# Fitting an antibody to Immunity protein 27

A tryptophan, the bulkiest of the amino acids, follows a glycine in one loop of Immunity protein 27 from Bacteroidota, our target. The binder is an antibody Fv with a heavy and a light chain. Every structure and outcome here is a computed prediction, untested by experiment.

Target: MEKEIIGKWIFKNGEVIPDSNCFLIKSMIKNDLKEIKVSEDGWIKQYEDKNGIIWELTYPESHLQGGGPPKLRQIK

Starting binder: VH: EVQLQQSGPDLVKPGASVKISCKTSGYTSIVDSMHWVKQSHGKSLEWIGGIWLWPDPTSYNQKFKDKATMTVDKSSSTGYMELRSLTSEDSAVYYCTRVGYVSPDIYVMEYWGQGTLVTVSS VL: DIQMTQTTSSLSASLGDRVTITCSASQGISNYLNWYQQKPDGTVKLLIYYASSLQSGVPSRFSGSGSGTDYSLTISNLEPEDIATYYCQQSYYYPWTFGGGTKLEIK

Folding the sequences together gives this model.
């Protein structure tokens, strides 16, 4: 079973804000992952962690306006 | 109030590059994006692409993917668009726009810069 | 790509008139249709989003309607400040696309 982190938008105090999984994904990308591949349209990225594990960043609702919340999935 | 201030007009030679800046002031959301729109003389608006401020995807209209490069300096709240290998067809007004949620499911180009005229001359 | 069409490129009307500007999409866009006003000085602002929702600060004489592929912007009781070019834009699929614009003039 592959490991995945699914972000969601939440509505709070009249605003759309990221949930805790969104911030976890951002923290991992900034601190723990190295970008190795970006799709031509920019919506799919692959990262490698320090153990050589490959992660894929997608936006499952990217067909909707706003791009939607991110999803980070271990693919290798 | 959100305001977008663009760099002034540029007169450039064919084959050169130009970099347009767009500085945002006022309140903005971390889920906003900055987009760029081209308007050629006497023609409609064309979406060039957008750069999402969080977590930083960049999406280009395929028509412009070899022409434009968008970047953002988050510390100065300034976005940039570089146009390369300029030809007369790149002469236009270029707008930056700040895109965000006006309701939970609706994301629109809510705030627009004043436009930057780029003129490519021989 | 979704093509947006505004068949009327120029429209003349008198102050106080009710005017309707139309816009059609080459496929259904599920009400992801926005209207923008561009003043003669080049200033652009959002008027209507999601086909019929009025943006904050926009006068109630502006209204939007439509669904599927066919949409319209209506200005009731035309005022001098309404002299502008009006663009529809779909935000359903990338790339986002605009109509050709309808220039509104006062006769």
């Amino acid at each position: 079973m592959e490991k995945e982190i699914i972000g969601k938008w939440i509505f709070k105090n009249g605003e759309v804000i990221p949930d805790s999984n969104c911030f976890l994904i951002k923290s991992m990308i900034k601190n723990d992952l190295k970008e190795i591949k970006v799709s031509e349209d920019g919506w799919i990225k692959q990262y490698e962690d320090k153990n050589g594990i490959i992660w894929e960043l997608t936006y499952p609702e990217s067909h909707l306006q706003g791009g939607g919340p991110p999803k980070l999935r271990q693919i290798k | 109030e959100v305001q977008l201030q663009q760099s002034g007009p540029d007169l450039v030679k064919p084959g050169a590059s130009v970099k347009i800046s767009c500085k945002t002031s006022g309140y903005t959301s971390i889920v906003d994006s900055m987009h760029w729109v081209k308007q050629s003389h006497g023609k409609s608006l064309e979406w060039i692409g957008g750069i999402w401020l969080w977590p930083d995807p960049t999406s280009y209209n395929q028509k412009f993917k070899d022409k434009a490069t968008m970047t953002v300096d988050k510390s100065s709240s300034t976005g940039y668009m570089e146009l390369r290998s300029l030809t007369s067809e790149d002469s236009a007004v270029y707008y930056c726009t700040r895109v965000g949620y006006v309701s939970p499911d609706i994301y629109v180009m809510e705030y627009w810069g004043q436009g930057t005229l780029v003129t490519v001359s021989s | 790509d979704i093509q947006m069409t505004q068949t009327t490129s120029s429209l003349s009307a008198s102050l106080g008139d009710r005017v309707t500007i139309t816009c059609s999409a080459s496929q259904g866009i599920s009400n992801y249709l926005n209207w923008y006003q561009q003043k003669p000085d080049g200033t652009v602002k959002l008027l209507i989003y999601y086909a019929s929702s009025l943006q904050s600060g926009v006068p109630s004489r502006f209204s939007g309607s439509g669904s599927g592929t066919d949409y319209s912007l209506t200005i009731s009781n035309l005022e001098p400040e309404d002299i502008a070019t009006y663009y529809c834009q779909q935000s359903y699929y990338y790339p986002w696309t605009f109509g050709g614009g309808t220039k509104l003039e006062i006769k």

Binder residues are marked heavy or light and numbered sequentially along each chain; all others belong to the target. Each round tests a change against the parent, the best design so far.

## The heavy-chain loops

Q: The starting binder has no reliable placement, so its contacts are unknown. Imagine it with heavy Trp54→Lys, in CDR-H2. How would its predicted affinity compare?

A: It is lower. The placement stays uncertain, so contacts cannot explain why.

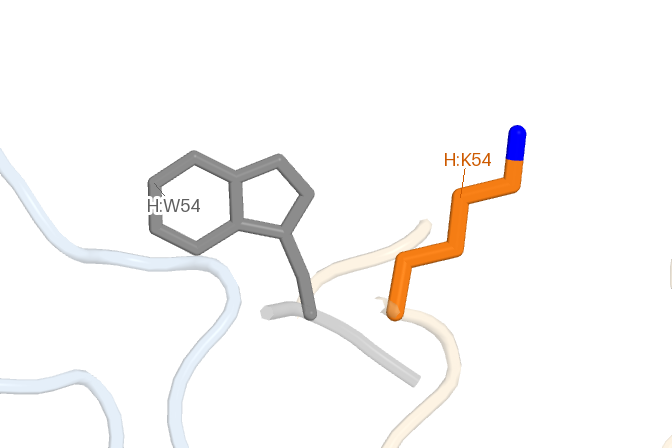
Heavy Trp54→Lys, old binder overlaid on the new pose, with the old side chain gray, the new one orange and no target residue (blue in these close-ups) near enough to draw. Here and below, any dashes link polar atoms that lie close in one sampled model; the description keeps to bonds found in a majority of the models.

Q: Would heavy Pro57→Glu, in the same unplaced loop, bind more weakly or more strongly in the model?

A: More weakly, most likely. A rigid residue becomes a flexible acid, but there is still no dependable interface to interpret.

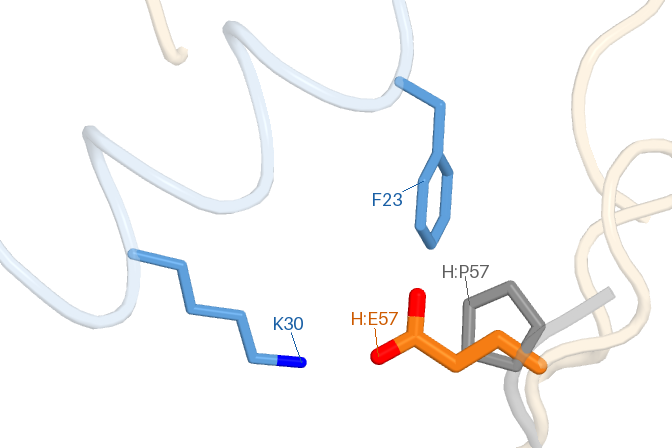
Heavy Pro57→Glu near target Phe23 and Lys30, with the old binder overlaid on the new pose.

Q: Heavy Ile106, in CDR-H3, has no known partners. Does heavy Ile106→Phe hurt or help predicted binding?

A: Neither. The larger hydrophobic side chain leaves the pose unsettled.

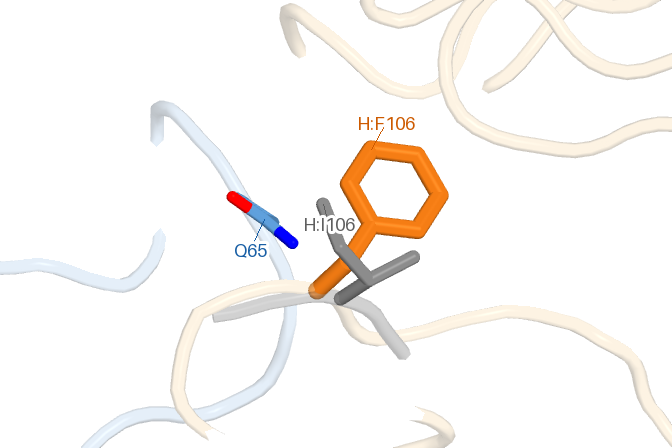
Heavy Ile106→Phe with target Gln65.

Q: The contacts of heavy Tyr101, also in CDR-H3, are equally unknown. Is heavy Tyr101→Phe modelled as a tighter or a looser binder?

A: Neither; it roughly matches the parent. Removing the hydroxyl yields no trustworthy placement.

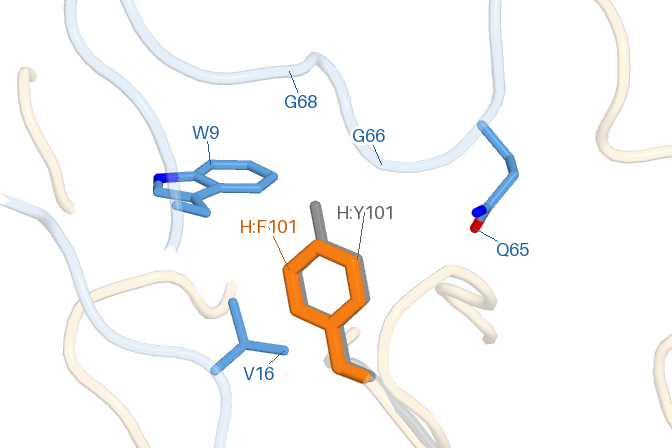
Heavy Tyr101→Phe with target Trp9, Val16 and Gln65.

Q: With the parent still unplaced, is heavy Trp54→Asp expected to increase affinity?

A: No, a decrease is expected, and the pose remains doubtful. Both charges have now fared worse here, hinting that the position prefers an uncharged or aromatic side chain.

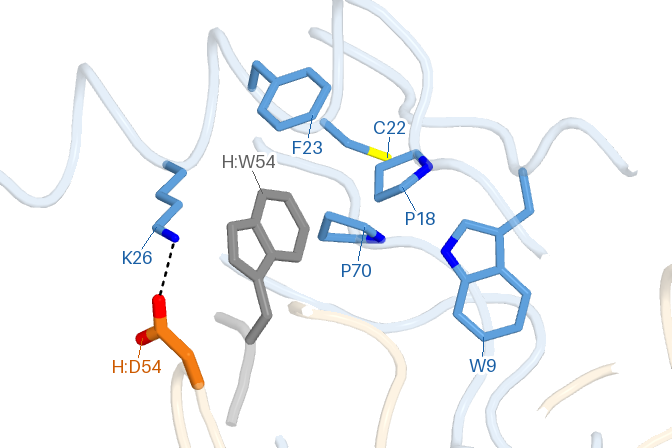
Heavy Trp54→Asp with target Pro18, Cys22, Phe23 and Lys26.

Q: Imagine heavy Pro55→Leu, at another CDR-H2 residue without established contacts. How would predicted affinity compare?

A: It is higher, and this design becomes the parent. A credible pose emerges, with heavy Leu55 against Lys26, Ile29, Leu57 and Pro70. Leucine probably anchors the loop in this largely hydrophobic patch, and losing proline may also free the backbone.

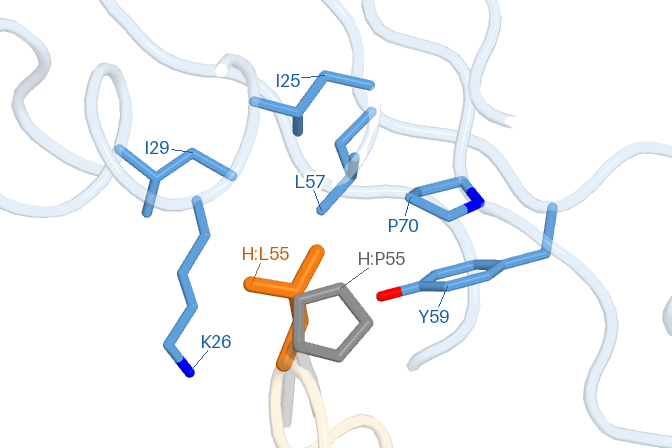
Heavy Pro55→Leu with target Lys26, Ile29, Leu57 and Pro70.

Q: Heavy Trp54 now lies against Pro18, Cys22, Phe23 and Lys26, with a backbone hydrogen bond to Lys26. Would heavy Trp54→Phe bind more weakly or more strongly in the model?

A: More strongly, most likely, and it is kept. Heavy Phe54 preserves those contacts and reaches Trp9, although heavy Tyr107 lets go of Gln65. A compact, nonpolar ring seems to fit this spot better.

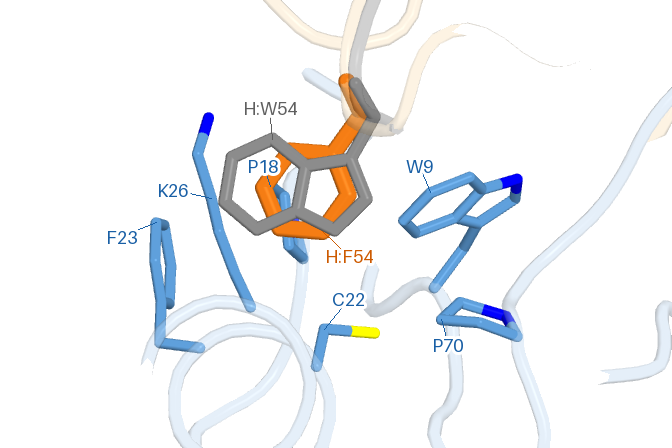
Heavy Trp54→Phe with target Trp9, Pro18, Cys22, Phe23 and Lys26.

## CDR-L3 and its heavy-chain neighbours

Q: Light Tyr93, in CDR-L3, touches Leu64. Does light Tyr93→Lys hurt or help predicted binding?

A: Neither, so the parent stays. The lysine finds no lasting partner, while heavy Tyr107 gains packing and a backbone hydrogen bond with Gln65. The loss and gain may cancel.

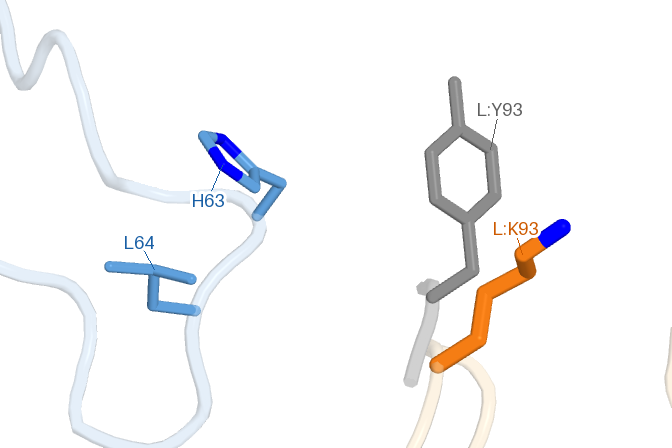
Light Tyr93→Lys with target His63 and Leu64.

Q: Heavy Trp52, in CDR-H2, makes no consistent contact. Is heavy Trp52→Phe modelled as tighter or looser?

A: Neither, and it is set aside. The new ring meets Trp43, Gly66 and Gly67, but added contacts need not bring a predicted gain.

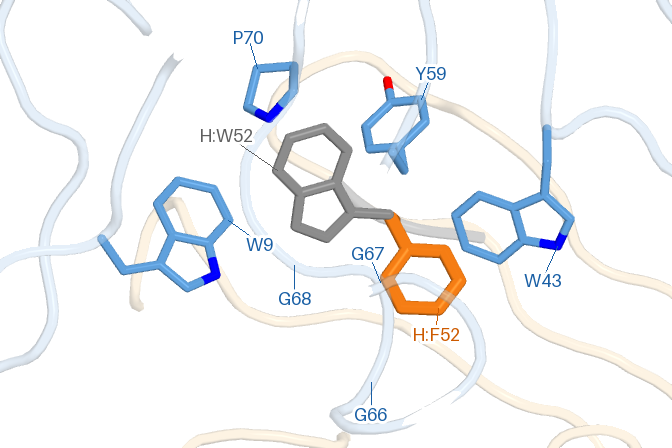
Heavy Trp52→Phe with target Trp43, Gly66 and Gly67.

Q: Heavy Ser103, in CDR-H3, also lacks a regular partner. Is heavy Ser103→Glu expected to increase affinity?

A: No, little difference is expected, and serine stays. Glutamate engages nothing either, probably because the position faces solvent.

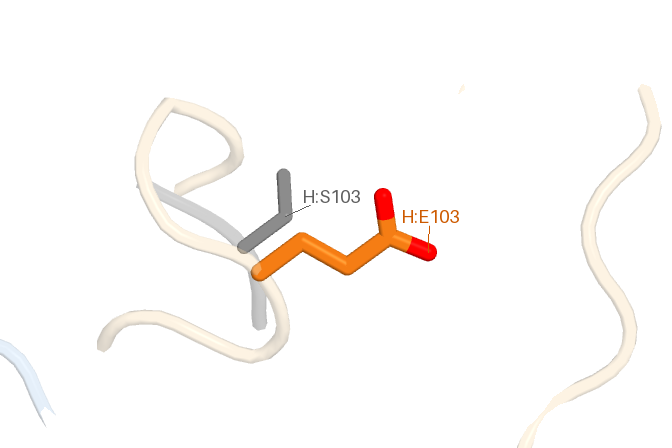
Heavy Ser103→Glu, with no target residue near enough to draw.

## Beside the target's tryptophans

Q: Heavy Tyr101 rests against Trp9 and Val16 and hydrogen-bonds to Trp9. Imagine heavy Tyr101→Arg: how would predicted affinity compare?

A: It is lower, so the change is dropped. Arginine touches both residues but loses the hydrogen bond. The salt bridge from heavy Lys65 to Glu40 also goes, as does the contact of heavy Tyr107 with Gly66. A flexible, charged side chain probably suits this hydrophobic surface less than a ring does.

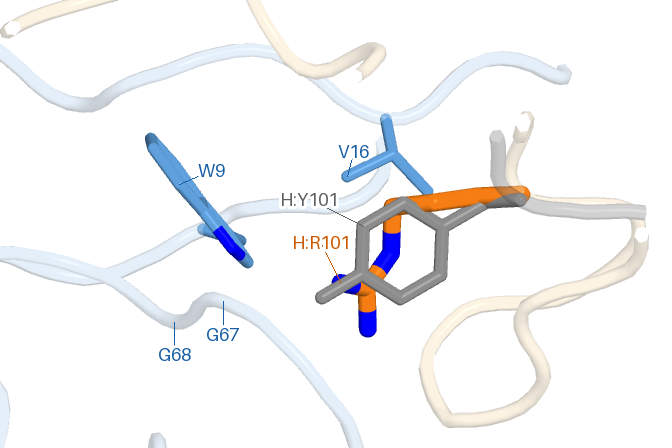
Heavy Tyr101→Arg with target Trp9 and Val16.

Q: Heavy Pro57 sits against Trp43 and Tyr59. Would heavy Pro57→Lys bind more weakly or more strongly in the model?

A: More strongly, most likely, giving a new parent. Lysine keeps both aromatic partners, heavy Ser59 gains a hydrogen bond to the Asp41 backbone, and light Tyr94 reaches Trp43. Positive charge may suit these rings and the acidic loop nearby. That would fit glutamate's poorer result, though it came in an unplaced parent.

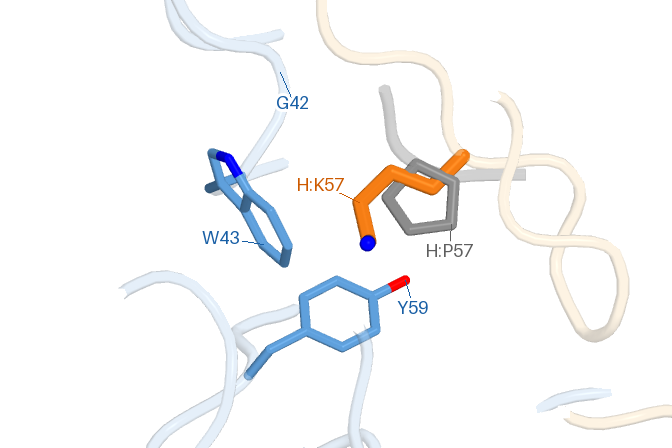
Heavy Pro57→Lys with target Gly42, Trp43 and Tyr59.

Q: Heavy Tyr101 still contacts Trp9 and Val16, with its hydrogen bond to Trp9. In this parent, does heavy Tyr101→Phe hurt or help predicted binding?

A: It helps, and is carried forward. The hydrogen bond goes, but the ring adds Leu64 and Gly67 to its partners. Heavy Trp52 now touches Gly66, and light Tyr32 hydrogen-bonds to the His63 backbone. Without its hydroxyl, the ring may settle more snugly. The same change was neutral earlier, perhaps because the binder had no settled pose to refine.

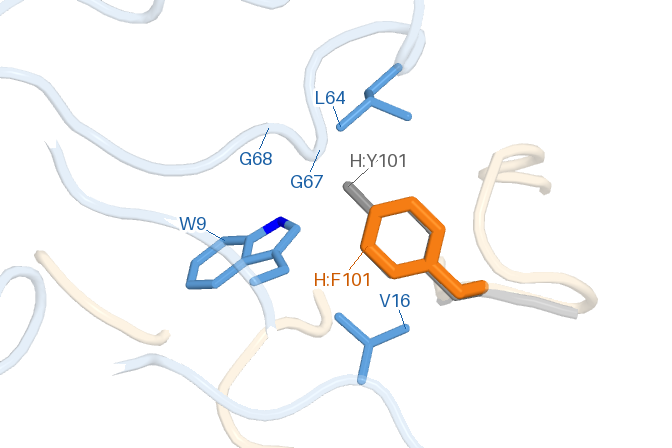
Heavy Tyr101→Phe with target Trp9, Val16, Leu64 and Gly67.

## The target's loops and helix

Q: Light Tyr32, in CDR-L1, leans on Gln65 and hydrogen-bonds to the His63 backbone. Is light Tyr32→Leu modelled as tighter or looser?

A: Far looser, so tyrosine stays. Leucine holds neither contact. Heavy Phe101 also loses Leu64 and Gly67, and heavy Tyr107 loses its backbone hydrogen bond to Gln65. The tyrosine's reach and hydroxyl probably steady this target loop for both chains.

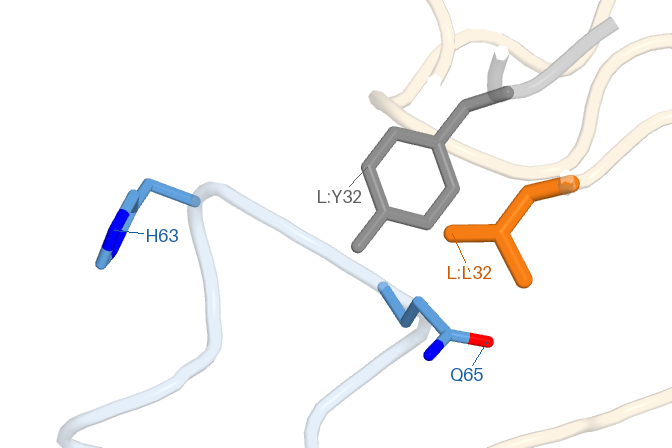
Light Tyr32→Leu with target His63 and Gln65.

Q: Heavy Ser59, in CDR-H2, touches Trp43 and hydrogen-bonds to it and to the Asp41 backbone. Is heavy Ser59→Val expected to increase affinity?

A: No, a large decrease is expected, and serine stays. Valine still touches Trp43 but makes neither hydrogen bond. Heavy Phe101 slips from Leu64 and Gly67, and heavy Asp105 loses a backbone hydrogen bond to Gln65. Gains elsewhere, with Ile17, Gly67 and Trp9, do not compensate. The small hydroxyl side chain appears to keep the interface aligned.

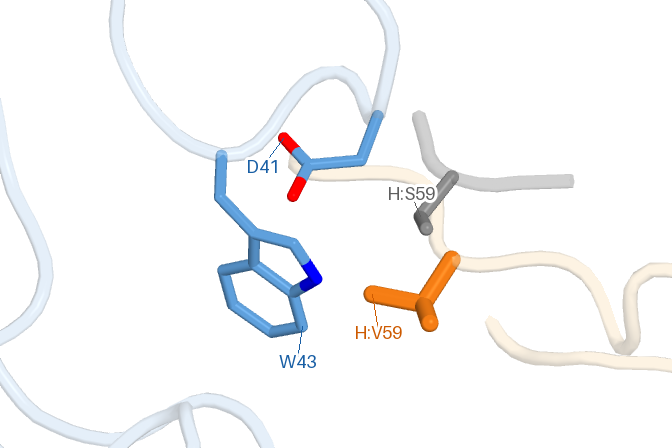
Heavy Ser59→Val with target Asp41 and Trp43.

Q: Heavy Phe54 nestles against Pro18, Cys22, Phe23 and Lys26, with a backbone hydrogen bond to Lys26. Imagine heavy Phe54→Tyr: how would predicted affinity compare?

A: It is far lower, and the change is discarded. The binder can no longer be placed reliably. The added hydroxyl may be crowded or buried without a partner, though no contacts are available to confirm this.

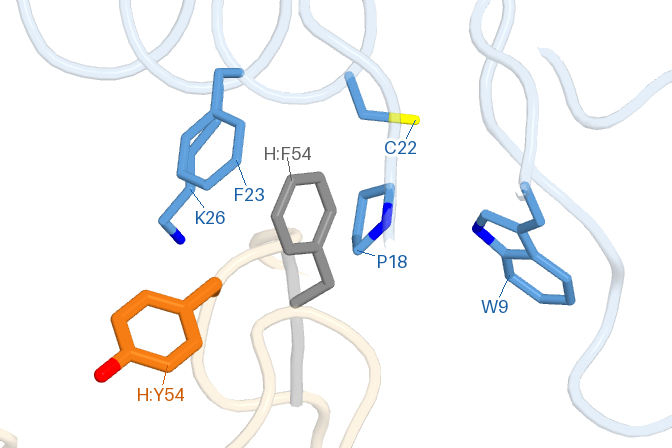
Heavy Phe54→Tyr with target Trp9, Pro18, Cys22, Phe23 and Lys26.

## The whole interface

The best design combines heavy Trp54→Phe + Pro55→Leu + Pro57→Lys + Tyr101→Phe. It is predicted to bind far better than the start, with a confidently modelled interface.

Final binder: VH: EVQLQQSGPDLVKPGASVKISCKTSGYTSIVDSMHWVKQSHGKSLEWIGGIWLFLDKTSYNQKFKDKATMTVDKSSSTGYMELRSLTSEDSAVYYCTRVGFVSPDIYVMEYWGQGTLVTVSS VL: DIQMTQTTSSLSASLGDRVTITCSASQGISNYLNWYQQKPDGTVKLLIYYASSLQSGVPSRFSGSGSGTDYSLTISNLEPEDIATYYCQQSYYYPWTFGGGTKLEIK

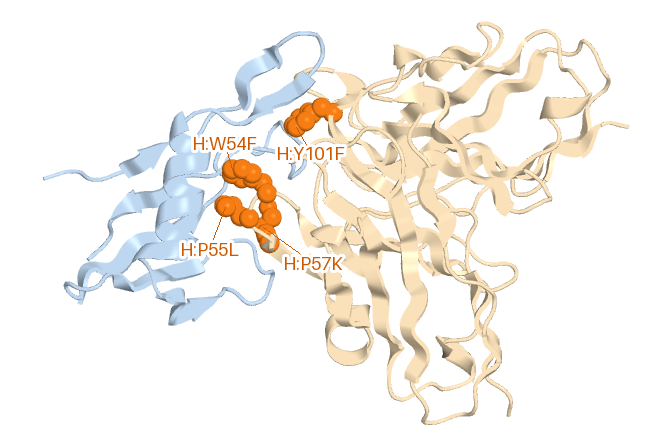
The final complex, with the target pale blue, the binder pale orange and the side chains that differ from the start as orange spheres.

The predictions favor nonpolar side chains on the target's hydrophobic patches: phenylalanine at heavy 54 beside Pro18 and Phe23, leucine at heavy 55 beside Ile29 and Leu57, and phenylalanine at heavy 101 beside Trp9 and Val16. Around Trp43 they favor lysine at heavy 57 and a hydrogen-bonding serine at heavy 59. The loop from His63 to Gly67 is held by tyrosines at light 32, light 94 and heavy 107, partly through backbone hydrogen bonds, though only light 32 is tested directly.

They disfavor charge or tyrosine at heavy 54, arginine at heavy 101 and, less certainly, glutamate at heavy 57. They also weigh heavily against replacing the hydrogen-bonding side chains at heavy 59 and light 32 with aliphatic ones.